The target is a Mor transcription activator domain-containing protein.

Target sequence: MSEQLSHDLIALLGDGAFIALVEAFGGTRVYIPVTPDADHEIAAAIGTDMAHRLGQRYAPAVLRIPLARAFRARHYRAKGLSNAQIARALGITESGVDKLFARMDDKPVKGSAQLSLDI

Starting binder: MSREELIDRLMPEIAREYIEMEDREEAEERARIEAESGNPEAAIEEYDEELVGIDEGFPEYMRRRLPELLRAAQ

Structure prediction before any mutation:
Amino acid sequence: MSEQLSHDLIALLGDGAFIALVEAFGGTRVYIPVTPDADHEIAAAIGTDMAHRLGQRYAPAVLRIPLARAFRARHYRAKGLSNAQIARALGITESGVDKLFARMDDKPVKGSAQLSLDI
Amino acid sequence: MSREELIDRLMPEIAREYIEMEDREEAEERARIEAESGNPEAAIEEYDEELVGIDEGFPEYMRRRLPELLRAAQ
């Protein structure tokens, strides 16, 4: 359930800051100081407000930042990127992008592709 | 320089030491998994799905290493 763990960071930071975090540091360990200033690498990537949230939640700590490929693929597709563009952004093949989306094609019990838009 | 200022300067260096050590150990483990399984993607999938959060070894490393560096600076 690796996507559930990424959701904890998404809940803390929001989608935009989470994407910025994983694009900058995905797959690496990062030190989270108690009081990150504007010069800290986390603050440079996601802004001082979001870096402060990380500090409040975790500091002082070293965090392991996920690659979050499934979430990023959904995010990029929602922005209109092609499979080729998504593959380049994730550092995988287009076939790999196809496999990621295939694993995500869980439909709701109702069977509607537009369930998130139901009133 | 105050003690607090010294600690603030040392903490990033302690973290860098810890991260370099852990990254080296992880690279060695990844190579071992690839050799044993014959599947280079096994290590990649494990890495992608790792728990987001606190590296549990850092607090103990910091607790041991910080006093050593403070003594060396004095």

All structures and binding outcomes here are computed, not measured.

## Mutant 1

Could I44L boost the binder's affinity for the target?

Prediction: Yes, it likely boosts binding, and I44L is carried forward. In the binder's second helix, Ile44 only grazes target Arg69, and Leu44 makes no lasting contact. Elsewhere, binder Tyr18 gains packing against target Val62 while binder Asp48 leaves target Leu67, so the benefit may be indirect.

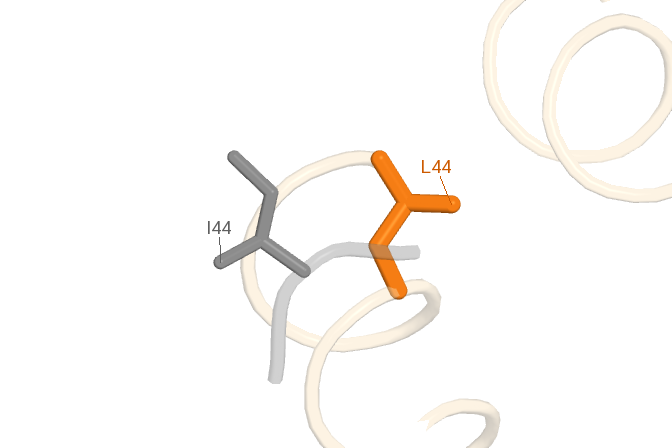
I44L, with the old binder overlaid on the new pose, the old side chain gray and the new one orange; target residues, otherwise blue, are too distant to draw. Dashes in these pictures mark polar contacts in a single prediction; only those that persist from model to model count as bonds in the text.

## Mutant 2

With F58L, does the binder become less sticky toward the target?

Prediction: Yes, far less sticky than the best design so far. Phe58, in the binder's third helix, rests against target Tyr31, Ala61 and Val62. Leucine keeps Ala61 and Val62 but loses Tyr31, and binder Tyr18 and Ile19 also give up some packing. The aromatic ring probably covers this strand surface better.

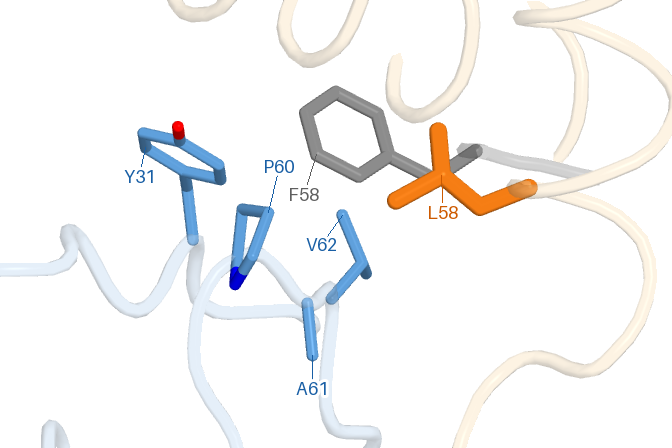
F58L with target Tyr31, Pro60, Ala61 and Val62.

## Mutant 3

In the computational model, does A15I tighten or loosen the complex?

Prediction: It loosens the complex. Either side chain meets target Tyr31 from the binder's first helix, but with isoleucine, nearby binder Ile19 loses target Val30 and Val62. The bulkier, branched residue may hold the helix away from the target's strands.

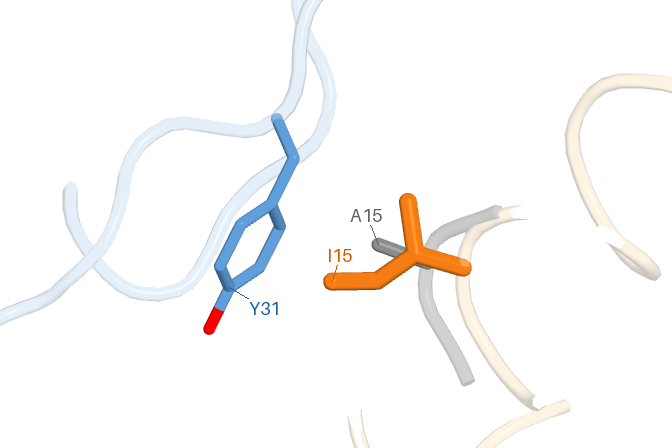
A15I with target Tyr31.

## Mutant 4

Does E4R+V52E help or hurt?

Prediction: It helps, and both replacements are kept. Binder position 4, in the first helix, has no stable contact before or after. In the binder's loop, Val52 packs against target Ser2, Leu5 and Pro66. Glutamate retains these, reaches target Glu3, and hydrogen-bonds to target Ser6 and the backbone of Gln4, Leu5 and Ser6. Those bonds plausibly contribute, although neither replacement is tested alone.

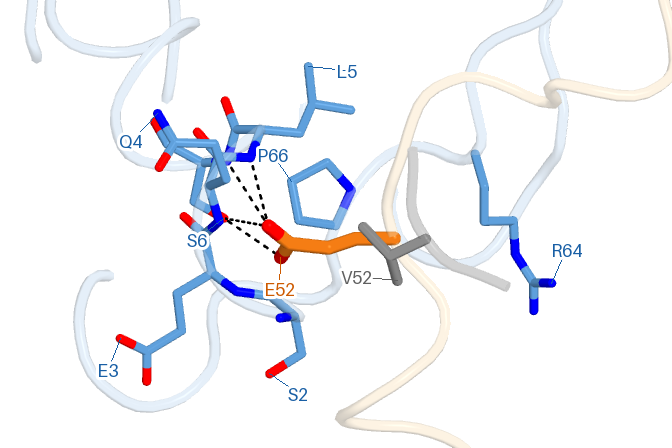
V52E with target Ser2 through Ser6, Arg64 and Pro66.

## Mutant 5

Could L51G+E52F strengthen binding to the target?

Prediction: No, it likely reduces binding sharply. In the binder's loop, Leu51 lies against target Arg64, which glycine scarcely reaches. Phe52 still contacts target Leu5 and Pro66 but lacks glutamate's hydrogen bonds. A new salt bridge from binder Glu45 to target Arg103 does not rescue the mutant. Lost packing, lost polar bonds and a floppier loop could all contribute.

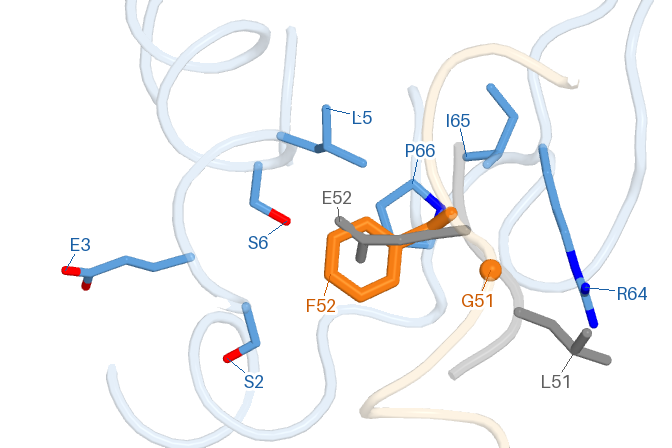
L51G+E52F with target Ser2, Glu3, Leu5, Ser6, Arg64, Ile65 and Pro66.

## Mutant 6

Does P12A+G53D make the binder less sticky?

Prediction: No, it becomes stickier, and both replacements join the best design so far. Position 12, in the binder's first helix, only brushes target Tyr31 either way. Loop residue Asp53 keeps glycine's backbone hydrogen bond with target Arg64 and adds packing against target Ser2 and Leu5. The pose shifts, and binder Glu52 loses target Glu3 and Gln4. Alanine may steady the helix and aspartate may improve the loop's fit, but their shares cannot be separated.

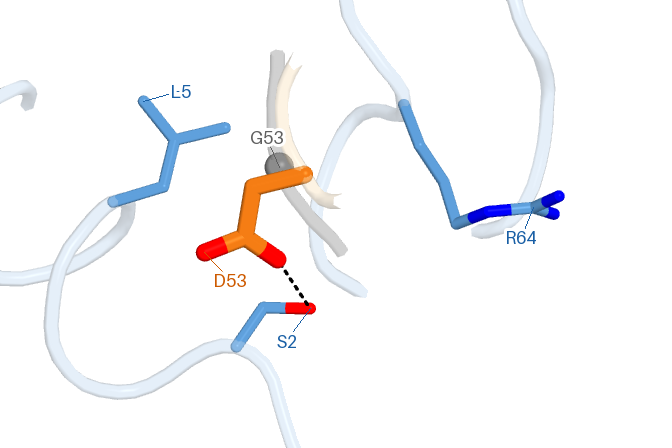
G53D with target Ser2, Leu5 and Arg64.

## Mutant 7

Does I54M tighten or loosen the modelled complex?

Prediction: It loosens it. Ile54, in the binder's loop, nestles against target Tyr58 and Leu63, whereas methionine finds no consistent partner. Neighbouring binder Asp53 also loses target Ser2. Both side chains are hydrophobic, which suggests that isoleucine's compact, branched shape matters here.

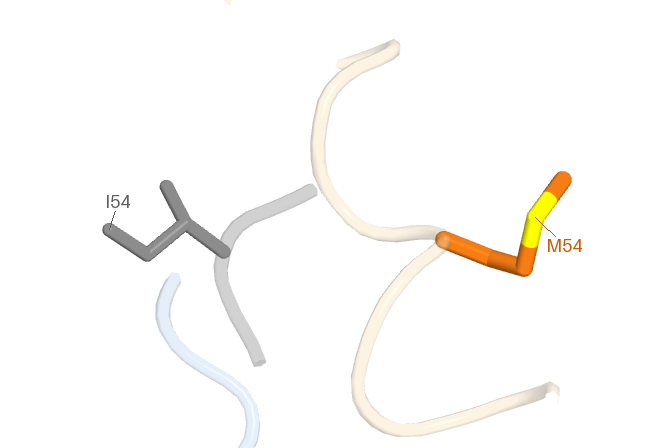
I54M, with the old binder overlaid on the new pose and no target residue near enough to draw.

## Mutant 8

Does D8L+D53L help or hurt binding?

Prediction: It hurts badly. Beforehand, Asp8 in the binder's first helix just grazes target Thr35, while binder Asp53 engages target Ser2, Leu5 and Arg64. With both charges exchanged for hydrophobic side chains, the binder cannot be placed reliably, so no new contacts reveal which replacement is responsible.

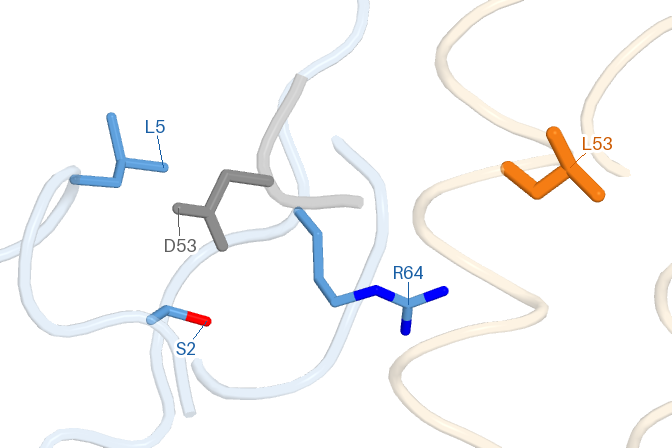
D53L overlaid on the earlier pose, with target Ser2, Leu5 and Arg64.

## Mutant 9

Could M11F+E52D raise the binder's affinity?

Prediction: No, it likely lowers it greatly. In the binder's first helix, Phe11 meets target Pro60 as methionine does. Loop residue Glu52 by now only skims target Arg64, and so does the shorter aspartate. Binder Arg30 comes close to target Arg64, a possible source of repulsion, but binder Asp53 gains a hydrogen bond to the backbone of target Ser2. The contacts do not readily explain so large a loss.

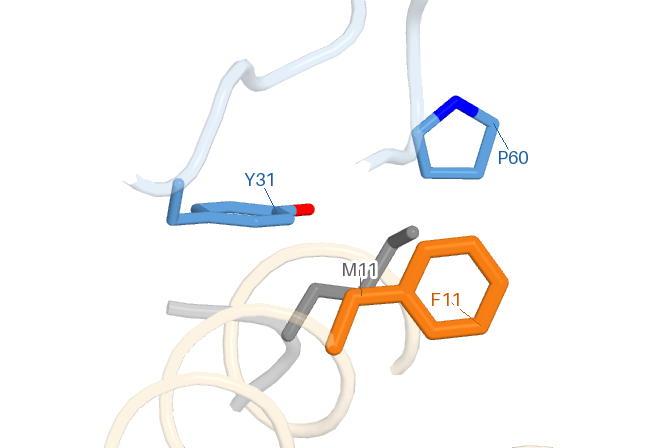
M11F with target Tyr31 and Pro60.

## Mutant 10

With D53K, is the binder less sticky toward the target?

Prediction: Yes, less sticky. Lysine preserves the binder loop's backbone hydrogen bond with target Arg64 but gives up the packing against target Ser2 and Leu5. A long, positive side chain seems less suited than a short, negative one to this spot near an arginine.

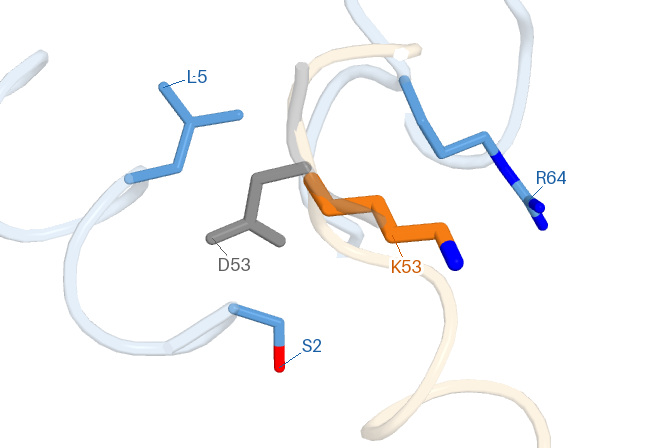
D53K with target Ser2, Leu5 and Arg64.

## Mutant 11

In the model, does D8E tighten or loosen the complex?

Prediction: It loosens the complex greatly, leaving no dependable pose. Glutamate keeps the charge and adds just a methylene group, and the marginal contact of binder Asp8 with target Thr35 does not explain such sensitivity. The result also cautions against blaming position 53 alone for the D8L+D53L outcome.

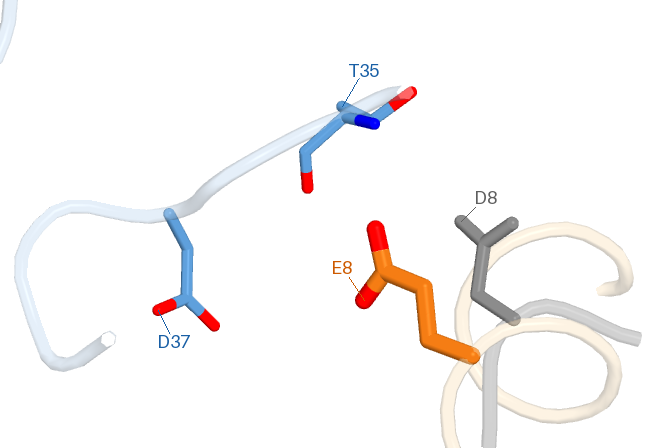
D8E overlaid on the earlier pose, with target Thr35 and Asp37.

## Mutant 12

Does I19M+D53V help or hurt?

Prediction: It hurts. In the binder's first helix, Met19 covers target Arg29, Val30, Tyr31 and Val62, as isoleucine does. Binder Val53 likewise keeps aspartate's packing against target Ser2 and Leu5 and its backbone bond with Arg64. The contacts leave the decline unexplained; methionine's flexibility or the missing negative charge might matter.

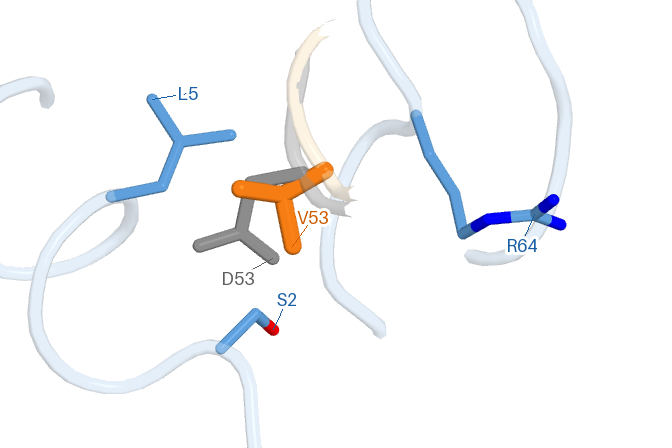
D53V with target Ser2, Leu5 and Arg64.

## Mutant 13

Could E26Y+F58N boost binding?

Prediction: No, it likely weakens binding severely. Glu26, in the binder's first helix, forms salt bridges with target Arg29 and Arg64, while binder Phe58 spans target Tyr31, Pro60, Ala61 and Val62. Neither new residue holds a contact. The pose shifts, bringing binder Glu41 and Glu45 against target Thr93 and Ile92. Removing charge pairing and aromatic packing together probably unseats the binder.

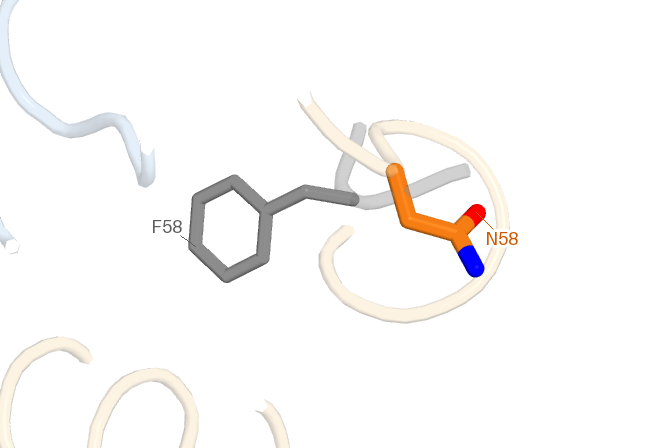
F58N, with the old binder overlaid on the new pose and no target residue within drawing range.

## Mutant 14

Does M11I leave the binder less sticky?

Prediction: Yes, it becomes less sticky. Met11, in the binder's first helix, leans on target Pro60, whereas isoleucine meets target Tyr31 instead. Binder Met62 picks up Pro60 without making up the difference. A slender, unbranched side chain may fit position 11 better, and methionine also generally favors a helix more than isoleucine does.

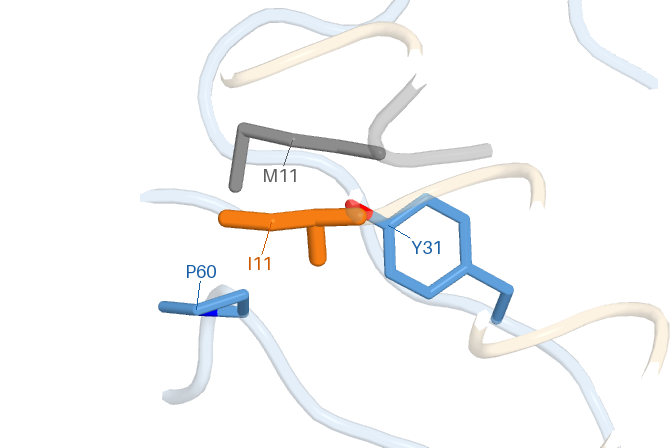
M11I with target Tyr31 and Pro60.

## Mutant 15

Does E22W+D23Q tighten or loosen the computed complex?

Prediction: It loosens the complex. Glu22 and Asp23, in the binder's first helix, each form a salt bridge with target Arg29. Tryptophan retains only packing against that arginine, and glutamine makes no lasting contact. In the binder's loop, Glu52 regains hydrogen bonds to target Ser6 while Asp53 loses its packing. The missing negative charge around Arg29 is a likely cause.

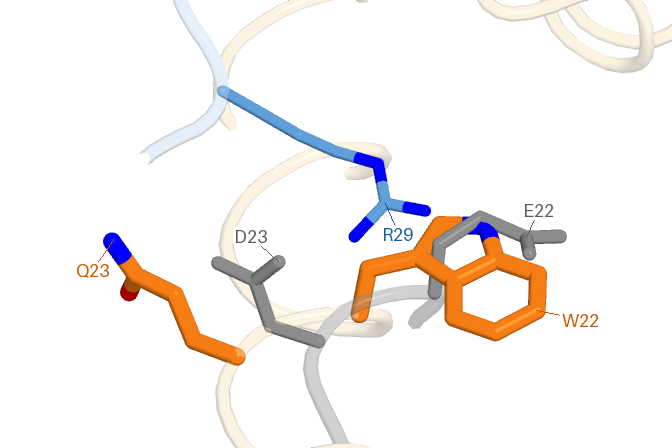
E22W+D23Q with target Arg29.

## Mutant 16

Does D55F+F58I help or hurt binding?

Prediction: It hurts. Binder loop residue Asp55 forms a salt bridge with target Arg29 and a backbone hydrogen bond with target Val62. In a shifted pose, Phe55 trades these for packing against target Leu5, Tyr58 and Leu63. Binder Ile58 reaches only Val62, and binder Asp53 loses its backbone bond with target Arg64. The new contacts apparently cannot replace the loop's backbone pairing and the ring at position 58.

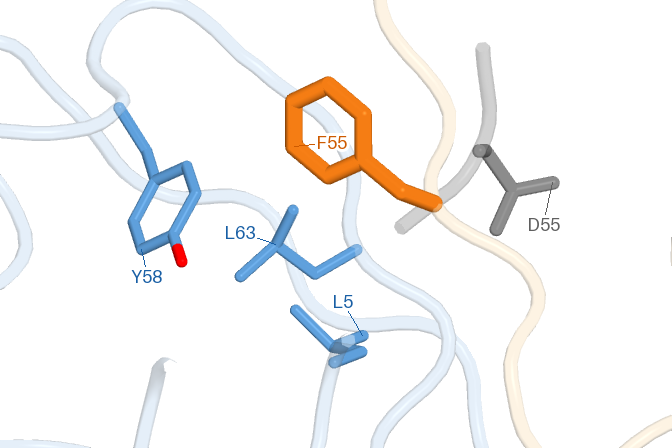
D55F, with the old binder overlaid on the new pose, beside target Leu5, Tyr58 and Leu63.

## Which design comes out best?

Mutant 6 does. It carries E4R+P12A+I44L+V52E+G53D and is predicted to bind far better than the starting binder, with a confidently modelled interface.

Final binder: MSRRELIDRLMAEIAREYIEMEDREEAEERARIEAESGNPEAALEEYDEELEDIDEGFPEYMRRRLPELLRAAQ

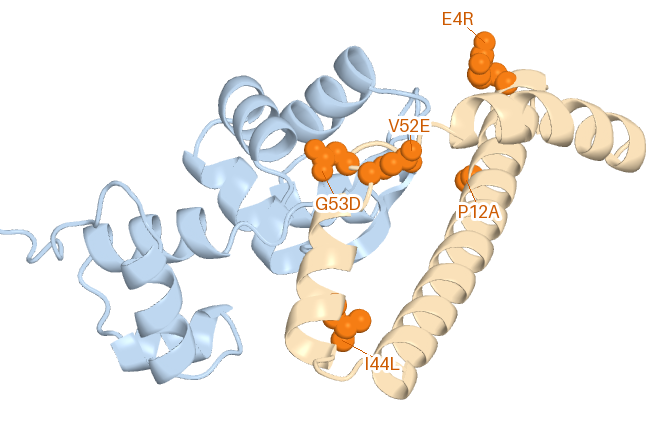
The final complex, with the target pale blue, the binder pale orange and side chains that differ from the start as orange spheres.

## What does this target want from a binder?

The predictions favor closely fitted hydrophobic side chains over target Tyr31 and Pro60 through Val62. On the binder, that means aromatic Phe58, small Ala15 and unbranched Met11, with Tyr18 and Ile19 alongside. They also favor acidic binder residues at 22, 23, 26 and 55 around target Arg29, with Glu26 reaching target Arg64 too.

In the favored binder loop, Asp53 and Asp55 pair backbone to backbone with target Arg64 and Val62, while branched Ile54 sits against target Tyr58 and Leu63. Binder Leu44 and Asp8 are preferred despite little direct contact, and Leu51 and Glu52 are supported only by paired replacements.

The predictions argue against extra bulk at binder position 15, a smaller side chain at 58, lysine at 53, and stripping away the acids that face target Arg29. Even conservative replacements at binder positions 8, 11 and 54 are expected to weaken binding.